# A nanobody against mitochondrial glutaredoxin-related protein 5

The surface this nanobody covers combines helices, which offer hydrophobic and polar side chains, with loops that carry positive charges and aromatic rings. It belongs to mitochondrial glutaredoxin-related protein 5 from Tylenchina. None of these binders has been made or assayed, so every structure and every effect on binding is a prediction.

Target sequence: MLKSKLFSSSFIASITHKKSNFNFFHCSGRLLLEDVLKERIENFVKSAPVTVFMKGTQTEPMCGFSRNVKLILDLHRIPFKDFNVLEDEKIREGIKEFSDWPTIPQVYVNGKFVGGADIFMQMHKDGEIHKFFDAEGIPSRFSDKFEKTEG

Starting nanobody: QVQLQESGGGLVQAGGSLRLSCAASGQTFSIAIMGWFRQAPGKEREFVALIVTIGDVTYYADSVQGRFTISRDNAETTVYLQMNSLKPEDTAVYYCAAEDWSNRSYRPSFDYWGQGTQVTVSS

The predicted pose of the binder on its target:
Amino acid sequence: MLKSKLFSSSFIASITHKKSNFNFFHCSGRLLLEDVLKERIENFVKSAPVTVFMKGTQTEPMCGFSRNVKLILDLHRIPFKDFNVLEDEKIREGIKEFSDWPTIPQVYVNGKFVGGADIFMQMHKDGEIHKFFDAEGIPSRFSDKFEKTEG
Amino acid sequence: QVQLQESGGGLVQAGGSLRLSCAASGQTFSIAIMGWFRQAPGKEREFVALIVTIGDVTYYADSVQGRFTISRDNAETTVYLQMNSLKPEDTAVYYCAAEDWSNRSYRPSFDYWGQGTQVTVSS
């Protein structure tokens, strides 16, 4: 009962009162860290049409799930920017909260979370990958252009 | 390296069926895609069907969708093209092709090709 009052308006007001002396929000270690971390994730997610948080890199995937996502994207000739979560533990845990998705890898397209390895594998099996990326304005290999080969 | 050997071509009546085989040998562990292309006289080589080794996912050209089925054996060294309801316009040389995982070309530029097998569909 009284625990809910620990997050009352008086606590929030104390934080906002000091804003005139700060260039950035300062409430608690967790809140400040969450805002900075969220901004880093958002900046990465927006840095390319396709971004993937993965274990390892696209040249050296470090788990089978990350490897499968990379292989599917490579197969469809969809370029992507990778983030190796093994090099940043705060991002590794923060991305799960950011997406409300508990696992790595995580694929983002045009700034929006699409899914992890299981979702991407299912889209691949259903033949939906090229349709999805066509709708997002991102060229992929198995569209109409693939059927024209020079022989 | 990888070598591809097609078999199963021949003469068949319109409406009939034929099964092509493509045996892969050599360093087959590096193959990402196996597939079939065809070339009719005076035409460019065209895509027919492919199978992706991850997930055994298949893709077909619109002209063969529902009539042709590509599959792989359990040893994953042979790929088949089951061709049903054949039409005279299916007459062509059929080529087996394979793409290595290291291939980064956007255009279809498969790394390995068979010598081709003739399929002739009589009316």

Residues are numbered sequentially along each chain, not by an antibody scheme. Each variant is compared with the parent sequence, the best design up to that point.

## CDR3 and CDR2 across the target surface

What does F110Y, which adds a hydroxyl in CDR3, achieve? The variant is level with the parent sequence by the score and is not kept. Phe110 only grazes the target's Arg141, whereas tyrosine hydrogen-bonds to it. But the binder shifts, and its Phe47 and Tyr106 lose their packing against target Phe146 and Arg77, respectively, which may cancel the gain.

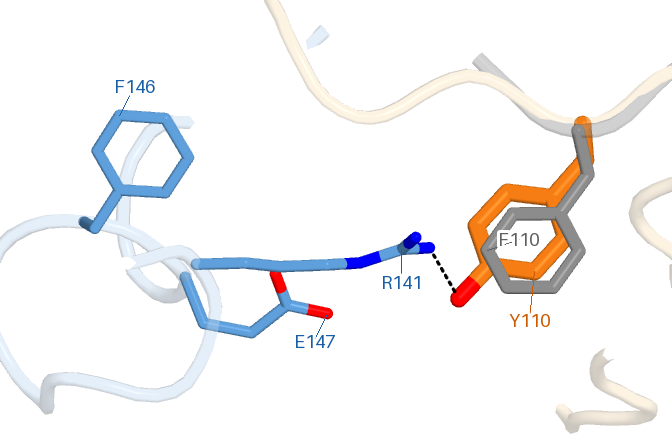
F110Y beside target Arg141, Phe146 and Glu147, with the old side chain gray, the new one orange and target residues blue. Here and below, any dashes link polar atoms that lie close in one sampled model; the discussion ignores those that don't recur across predictions.

How does CDR2 respond to V52P? This variant is expected to be a weaker binder. Val52 rests against the target's Leu75 and His124, and with proline no reliable binding arrangement emerges. Proline restricts the backbone and removes its amide hydrogen, which may distort the loop.

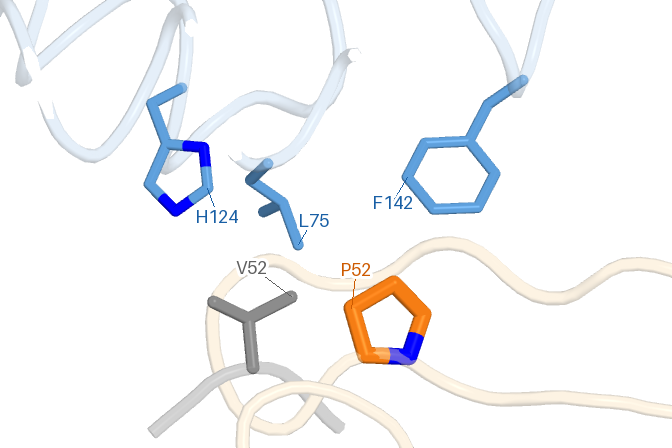
V52P with target Leu75, His124 and Phe142.

And a proline in CDR3, E99P? It is inferior by the score. Glu99 forms salt bridges with the target's Arg77 and Arg141, while the variant cannot be placed on the target with confidence. Losing the charge that pairs with both arginines is a likely cause, though backbone strain could contribute.

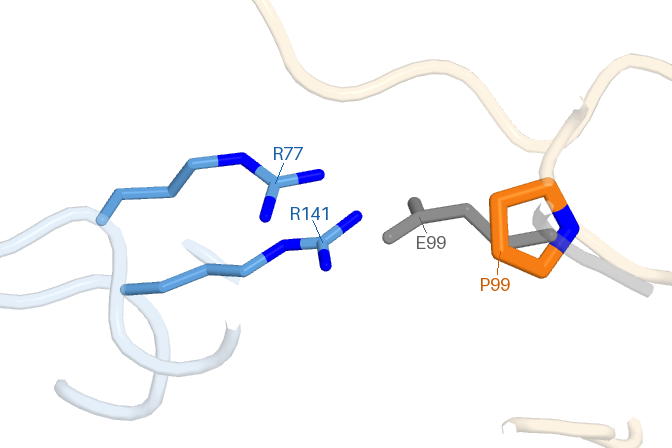
E99P laid onto the earlier design's pose, with target Arg77 and Arg141.

What comes of enlarging a CDR3 ring with Y106W? The variant is expected to be a stronger binder and becomes the parent sequence. Tyr106 lies against target Arg77 and Ser140 and hydrogen-bonds to the backbone of Ser140. Tryptophan extends the packing to Pro139 and Arg141, and trades that bond for a backbone hydrogen bond with Arg141. Its broad ring plausibly suits the flat faces of proline and arginine. Elsewhere, binder Ile54 gains contact with target Ile72, while binder Tyr59 loses its packing on target Phe142.

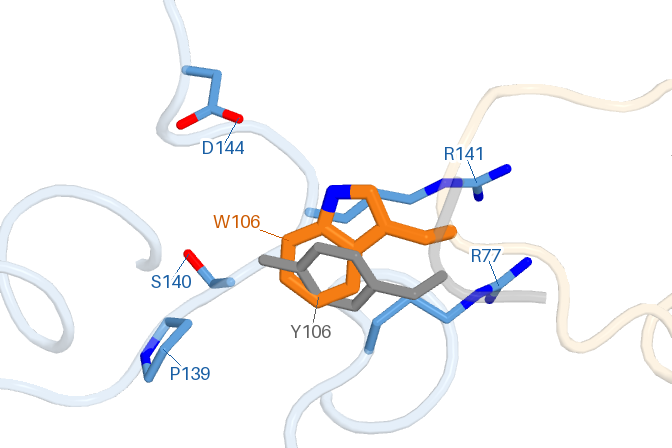
Y106W with target Arg77, Pro139, Ser140, Arg141 and Asp144.

What happens when G55V adds a side chain in CDR2? The result is far inferior by the score. Gly55 just brushes the target's Met121 and Lys125, and valine leaves the docking uncertain. The loop may need the backbone angles that glycine allows, or simply lack room.

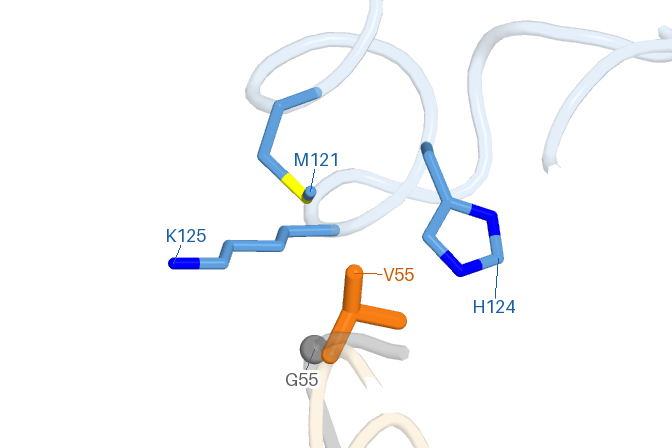
G55V laid onto the earlier design's pose, with target Met121, His124 and Lys125.

How do Y59I in CDR2 and P108R in CDR3 fare together? The variant is expected to be a much weaker binder. In the parent sequence, Tyr59 only skims target His76 and Phe142, and Pro108 skims Arg141. With both replaced, no dependable complex appears. A new arginine might be repelled by the target's Arg141, but the effects of the two substitutions cannot be separated.

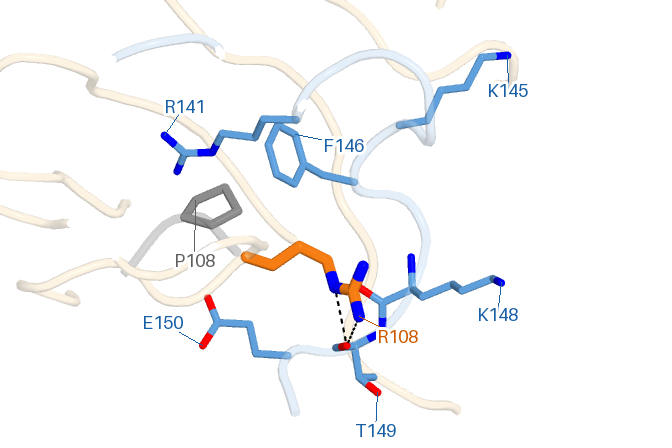
P108R with target Arg141, Lys145, Phe146, Lys148, Thr149 and Glu150.

What about a long, charged side chain in CDR2, as in G55R? By the score, it is far inferior. Glycine's light contact with target Met121 and Lys125 again gives way to an uncertain placement. Since valine and arginine differ so much, the shared problem is probably the loss of glycine itself.

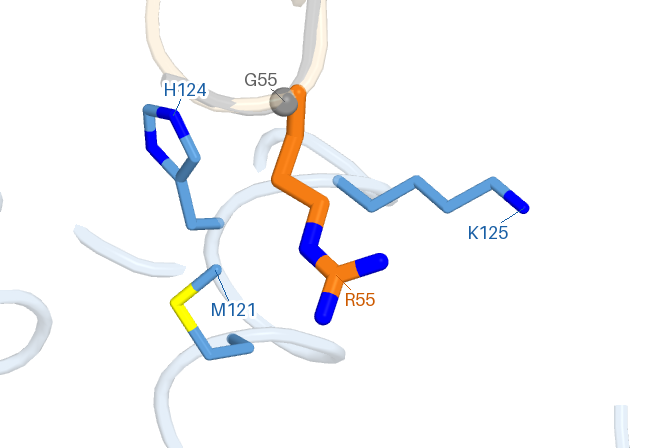
G55R with target Met121, His124 and Lys125.

## Around the target's Arg141 and His124

What does W106E do by bringing an acid into CDR3? It is expected to give a weaker binder. Tryptophan covers target Arg77 and Pro139 through Arg141, but glutamate holds no stable contact. The binder moves, and its Asn103 loses a backbone hydrogen bond with target Arg77, although its Tyr59 regains target Phe142. Opposite charge apparently cannot replace the ring's surface here.

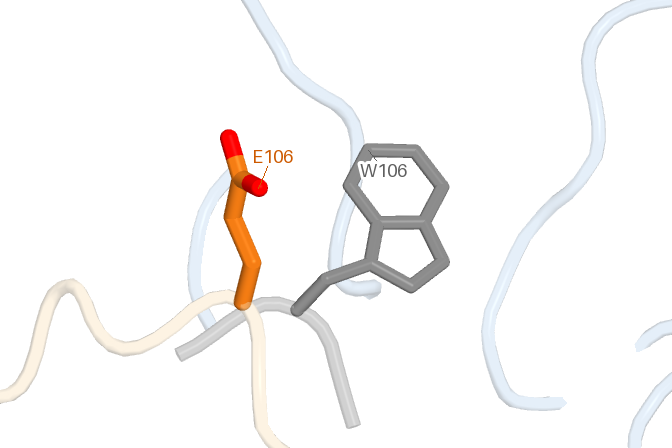
W106E with the old binder laid onto the new pose, and no target residue near enough to be drawn.

Where does P108L, also in CDR3, leave the design? It is superior by the score, and the substitution is carried forward. Proline scarcely reaches target Arg141, while leucine settles against Lys145. Binder Ser105 and Arg107 also gain backbone hydrogen bonds with Arg141, suggesting that leucine lets the loop fit this residue more closely.

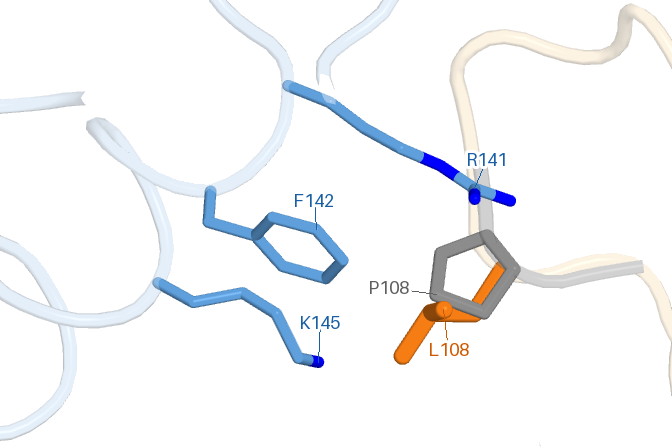
P108L with target Arg141, Phe142 and Lys145.

How does V57P play out in CDR2? A stronger binder is expected, and this variant becomes the parent sequence. Val57 leans on the target's His124, and proline keeps that contact while adding Lys125. Its ring may also steady the loop in a shape that suits this helix.

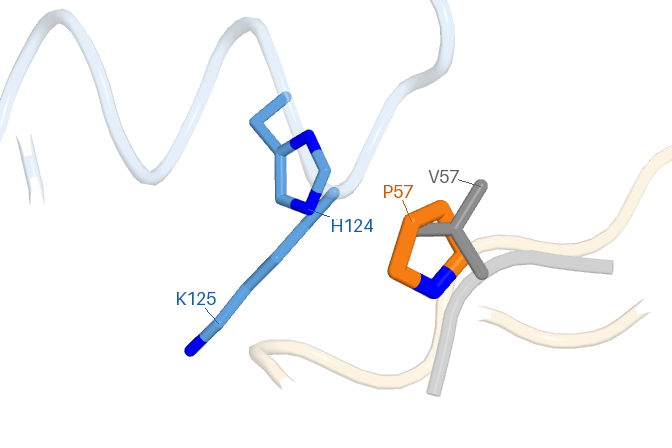
V57P with target His124 and Lys125.

What follows from W106V, a smaller hydrophobic residue in CDR3? The variant is inferior by the score. Valine keeps the backbone hydrogen bond with target Arg141 but gives up tryptophan's packing on Arg77, Pro139, Ser140, Arg141 and Phe146. Binder Ser105 also loses its bond with Arg141. Tyrosine, glutamate and valine all fall short of tryptophan, which points to a need for a large aromatic surface.

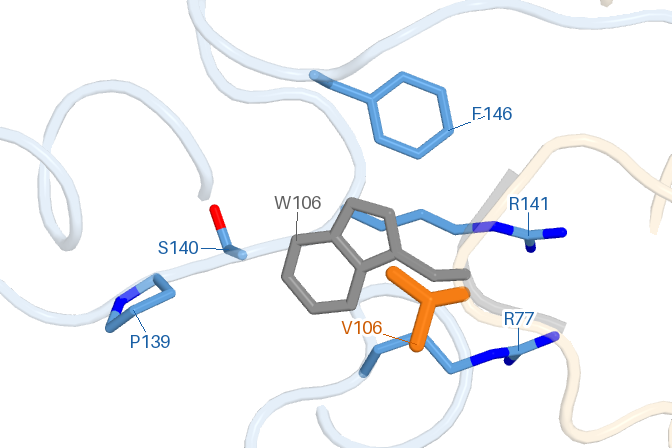
W106V with target Arg77, Pro139, Ser140, Arg141 and Phe146.

## CDR2 and CDR1 along the target's helices

What is the joint effect of L50F and V52A in CDR2? The variant is superior by the score, and both substitutions enter the parent sequence. Leu50 hardly meets the target's Phe142, whereas phenylalanine packs against it, ring to ring. Meanwhile, alanine gives up Val52's hold on target Leu75 and His124, only grazing Leu75. The smaller residue may make room for the larger, but neither is tested alone.

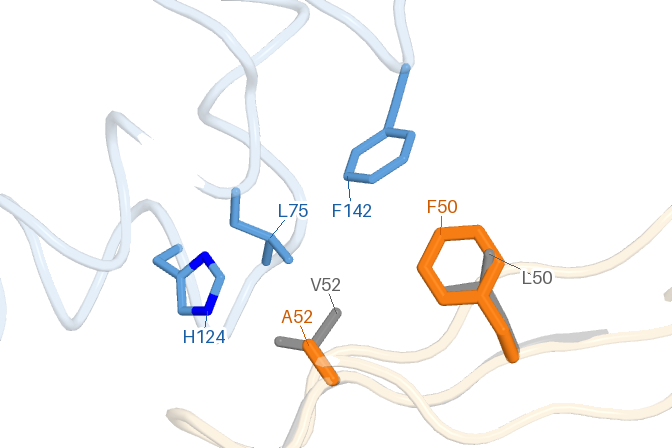
L50F and V52A with target Leu75, His124 and Phe142.

What about G55K in CDR2 combined with L108T in CDR3? This pair is expected to make a much weaker binder. Where glycine only brushes the helix, lysine packs on target Met121, but binder Ile54 loses its own contact there. Leu108 now lightly touches target Arg141 and Phe142, and threonine lightly touches Arg141 and Thr149. Binder Ser105 loses its bond with Arg141. The result fits the other replacements of Gly55, though threonine may share the blame.

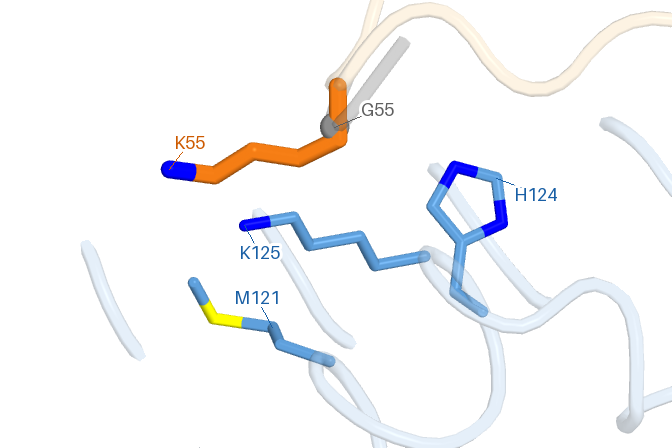
G55K with target Met121, His124 and Lys125.

How does trimming two side chains, with I54V in CDR2 and S105G in CDR3, turn out? The variant is inferior by the score. Ile54 nestles among target Asn68, Leu71, Met121 and His124, while valine retains only the backbone hydrogen bond with His124. Ser105 makes backbone hydrogen bonds with target Arg77 and Arg141, and glycine keeps only the first. Either loss, or both, could account for the decline.

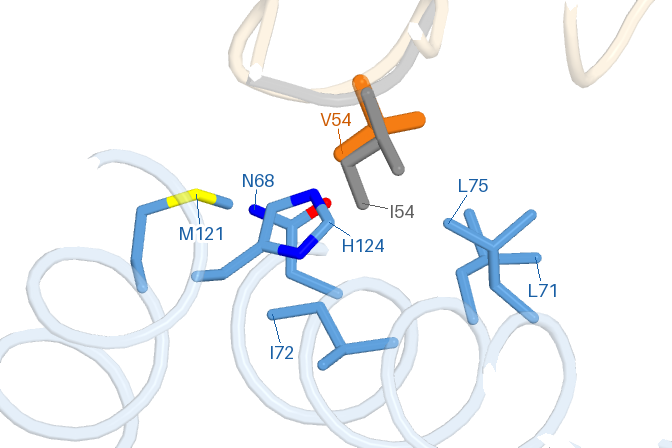
I54V with target Asn68, Leu71, Ile72, Leu75, Met121 and His124.

What does lengthening a CDR1 side chain with A32M bring? A much weaker binder is expected. Alanine grazes the target's Leu75, and methionine grazes Leu71 instead. Such slight contacts do not explain so large a drop.

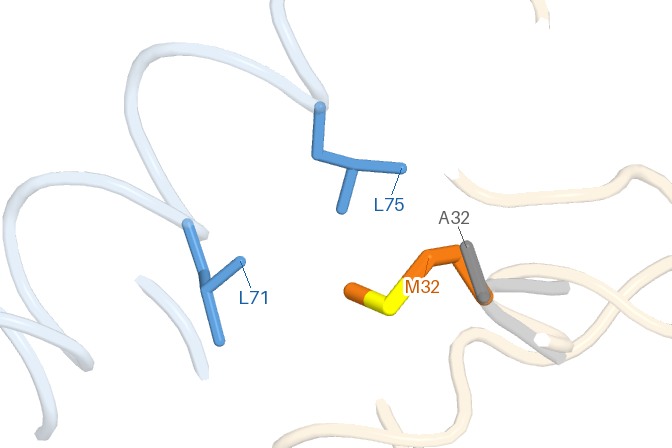
A32M with target Leu71 and Leu75.

And next door in CDR1, how does I33R fare? It is far inferior by the score. Ile33 sits against the target's Leu75, and with arginine no convincing complex forms. A bulky positive group is probably a poor match for this hydrophobic spot.

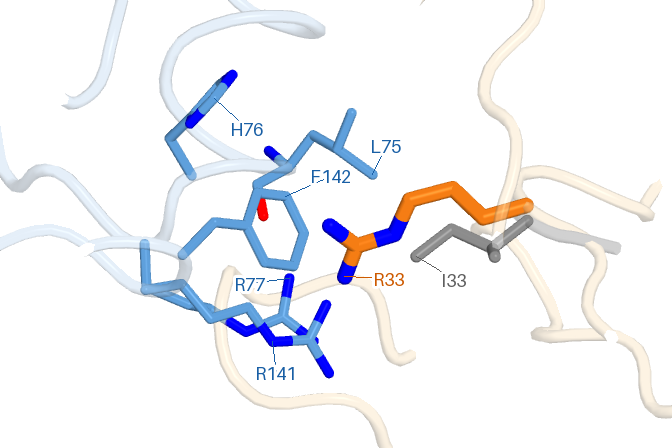
I33R laid onto the earlier design's pose, with target Leu75, His76, Arg77, Arg141 and Phe142.

## What this target wants from a binder

The best design carries L50F, V52A, V57P, Y106W and P108L. It is far superior to the starting nanobody by the score, and its interface is predicted with confidence.

Final nanobody: QVQLQESGGGLVQAGGSLRLSCAASGQTFSIAIMGWFRQAPGKEREFVAFIATIGDPTYYADSVQGRFTISRDNAETTVYLQMNSLKPEDTAVYYCAAEDWSNRSWRLSFDYWGQGTQVTVSS

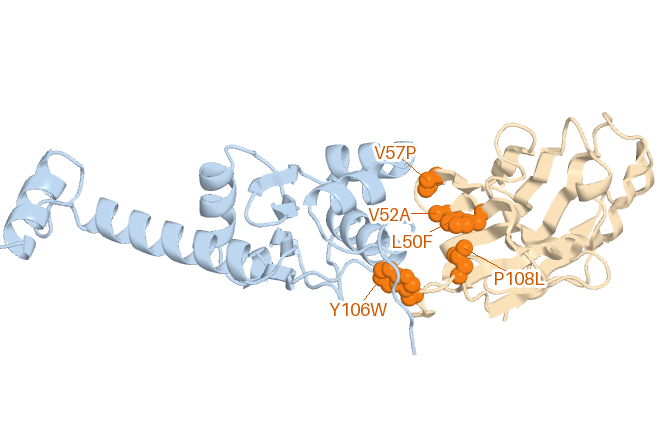
The whole final complex, with the target pale blue, the binder pale orange and the side chains that differ from the start as orange spheres.

Along the target's helices, the predictions favor hydrophobic packing. Binder Ile33 and Trp101 cover Leu75, with Trp101 also reaching Leu71. Binder Ile54 fits among Asn68, Leu71, Met121 and His124, and binder Pro57 rests on His124.

At the target's loops, they favor aromatic rings and a well-placed acid. Binder Phe50, introduced together with Ala52, joins Tyr59 against Phe142. Binder Glu99 pairs with Arg77 and Arg141, and Trp106 spreads over both arginines, Pro139, Ser140 and Lys148. Backbone hydrogen bonds from CDR3 to those arginines complete the fit, apparently helped by leucine at binder position 108.

In the binder, the predictions argue against replacing Gly55, shrinking Trp106, or placing methionine at 32 or arginine at 33. They also disfavor shortening Ile54 and Ser105 together. Proline depends on its setting: it is favored at 57, but not at 52, 99 or 108.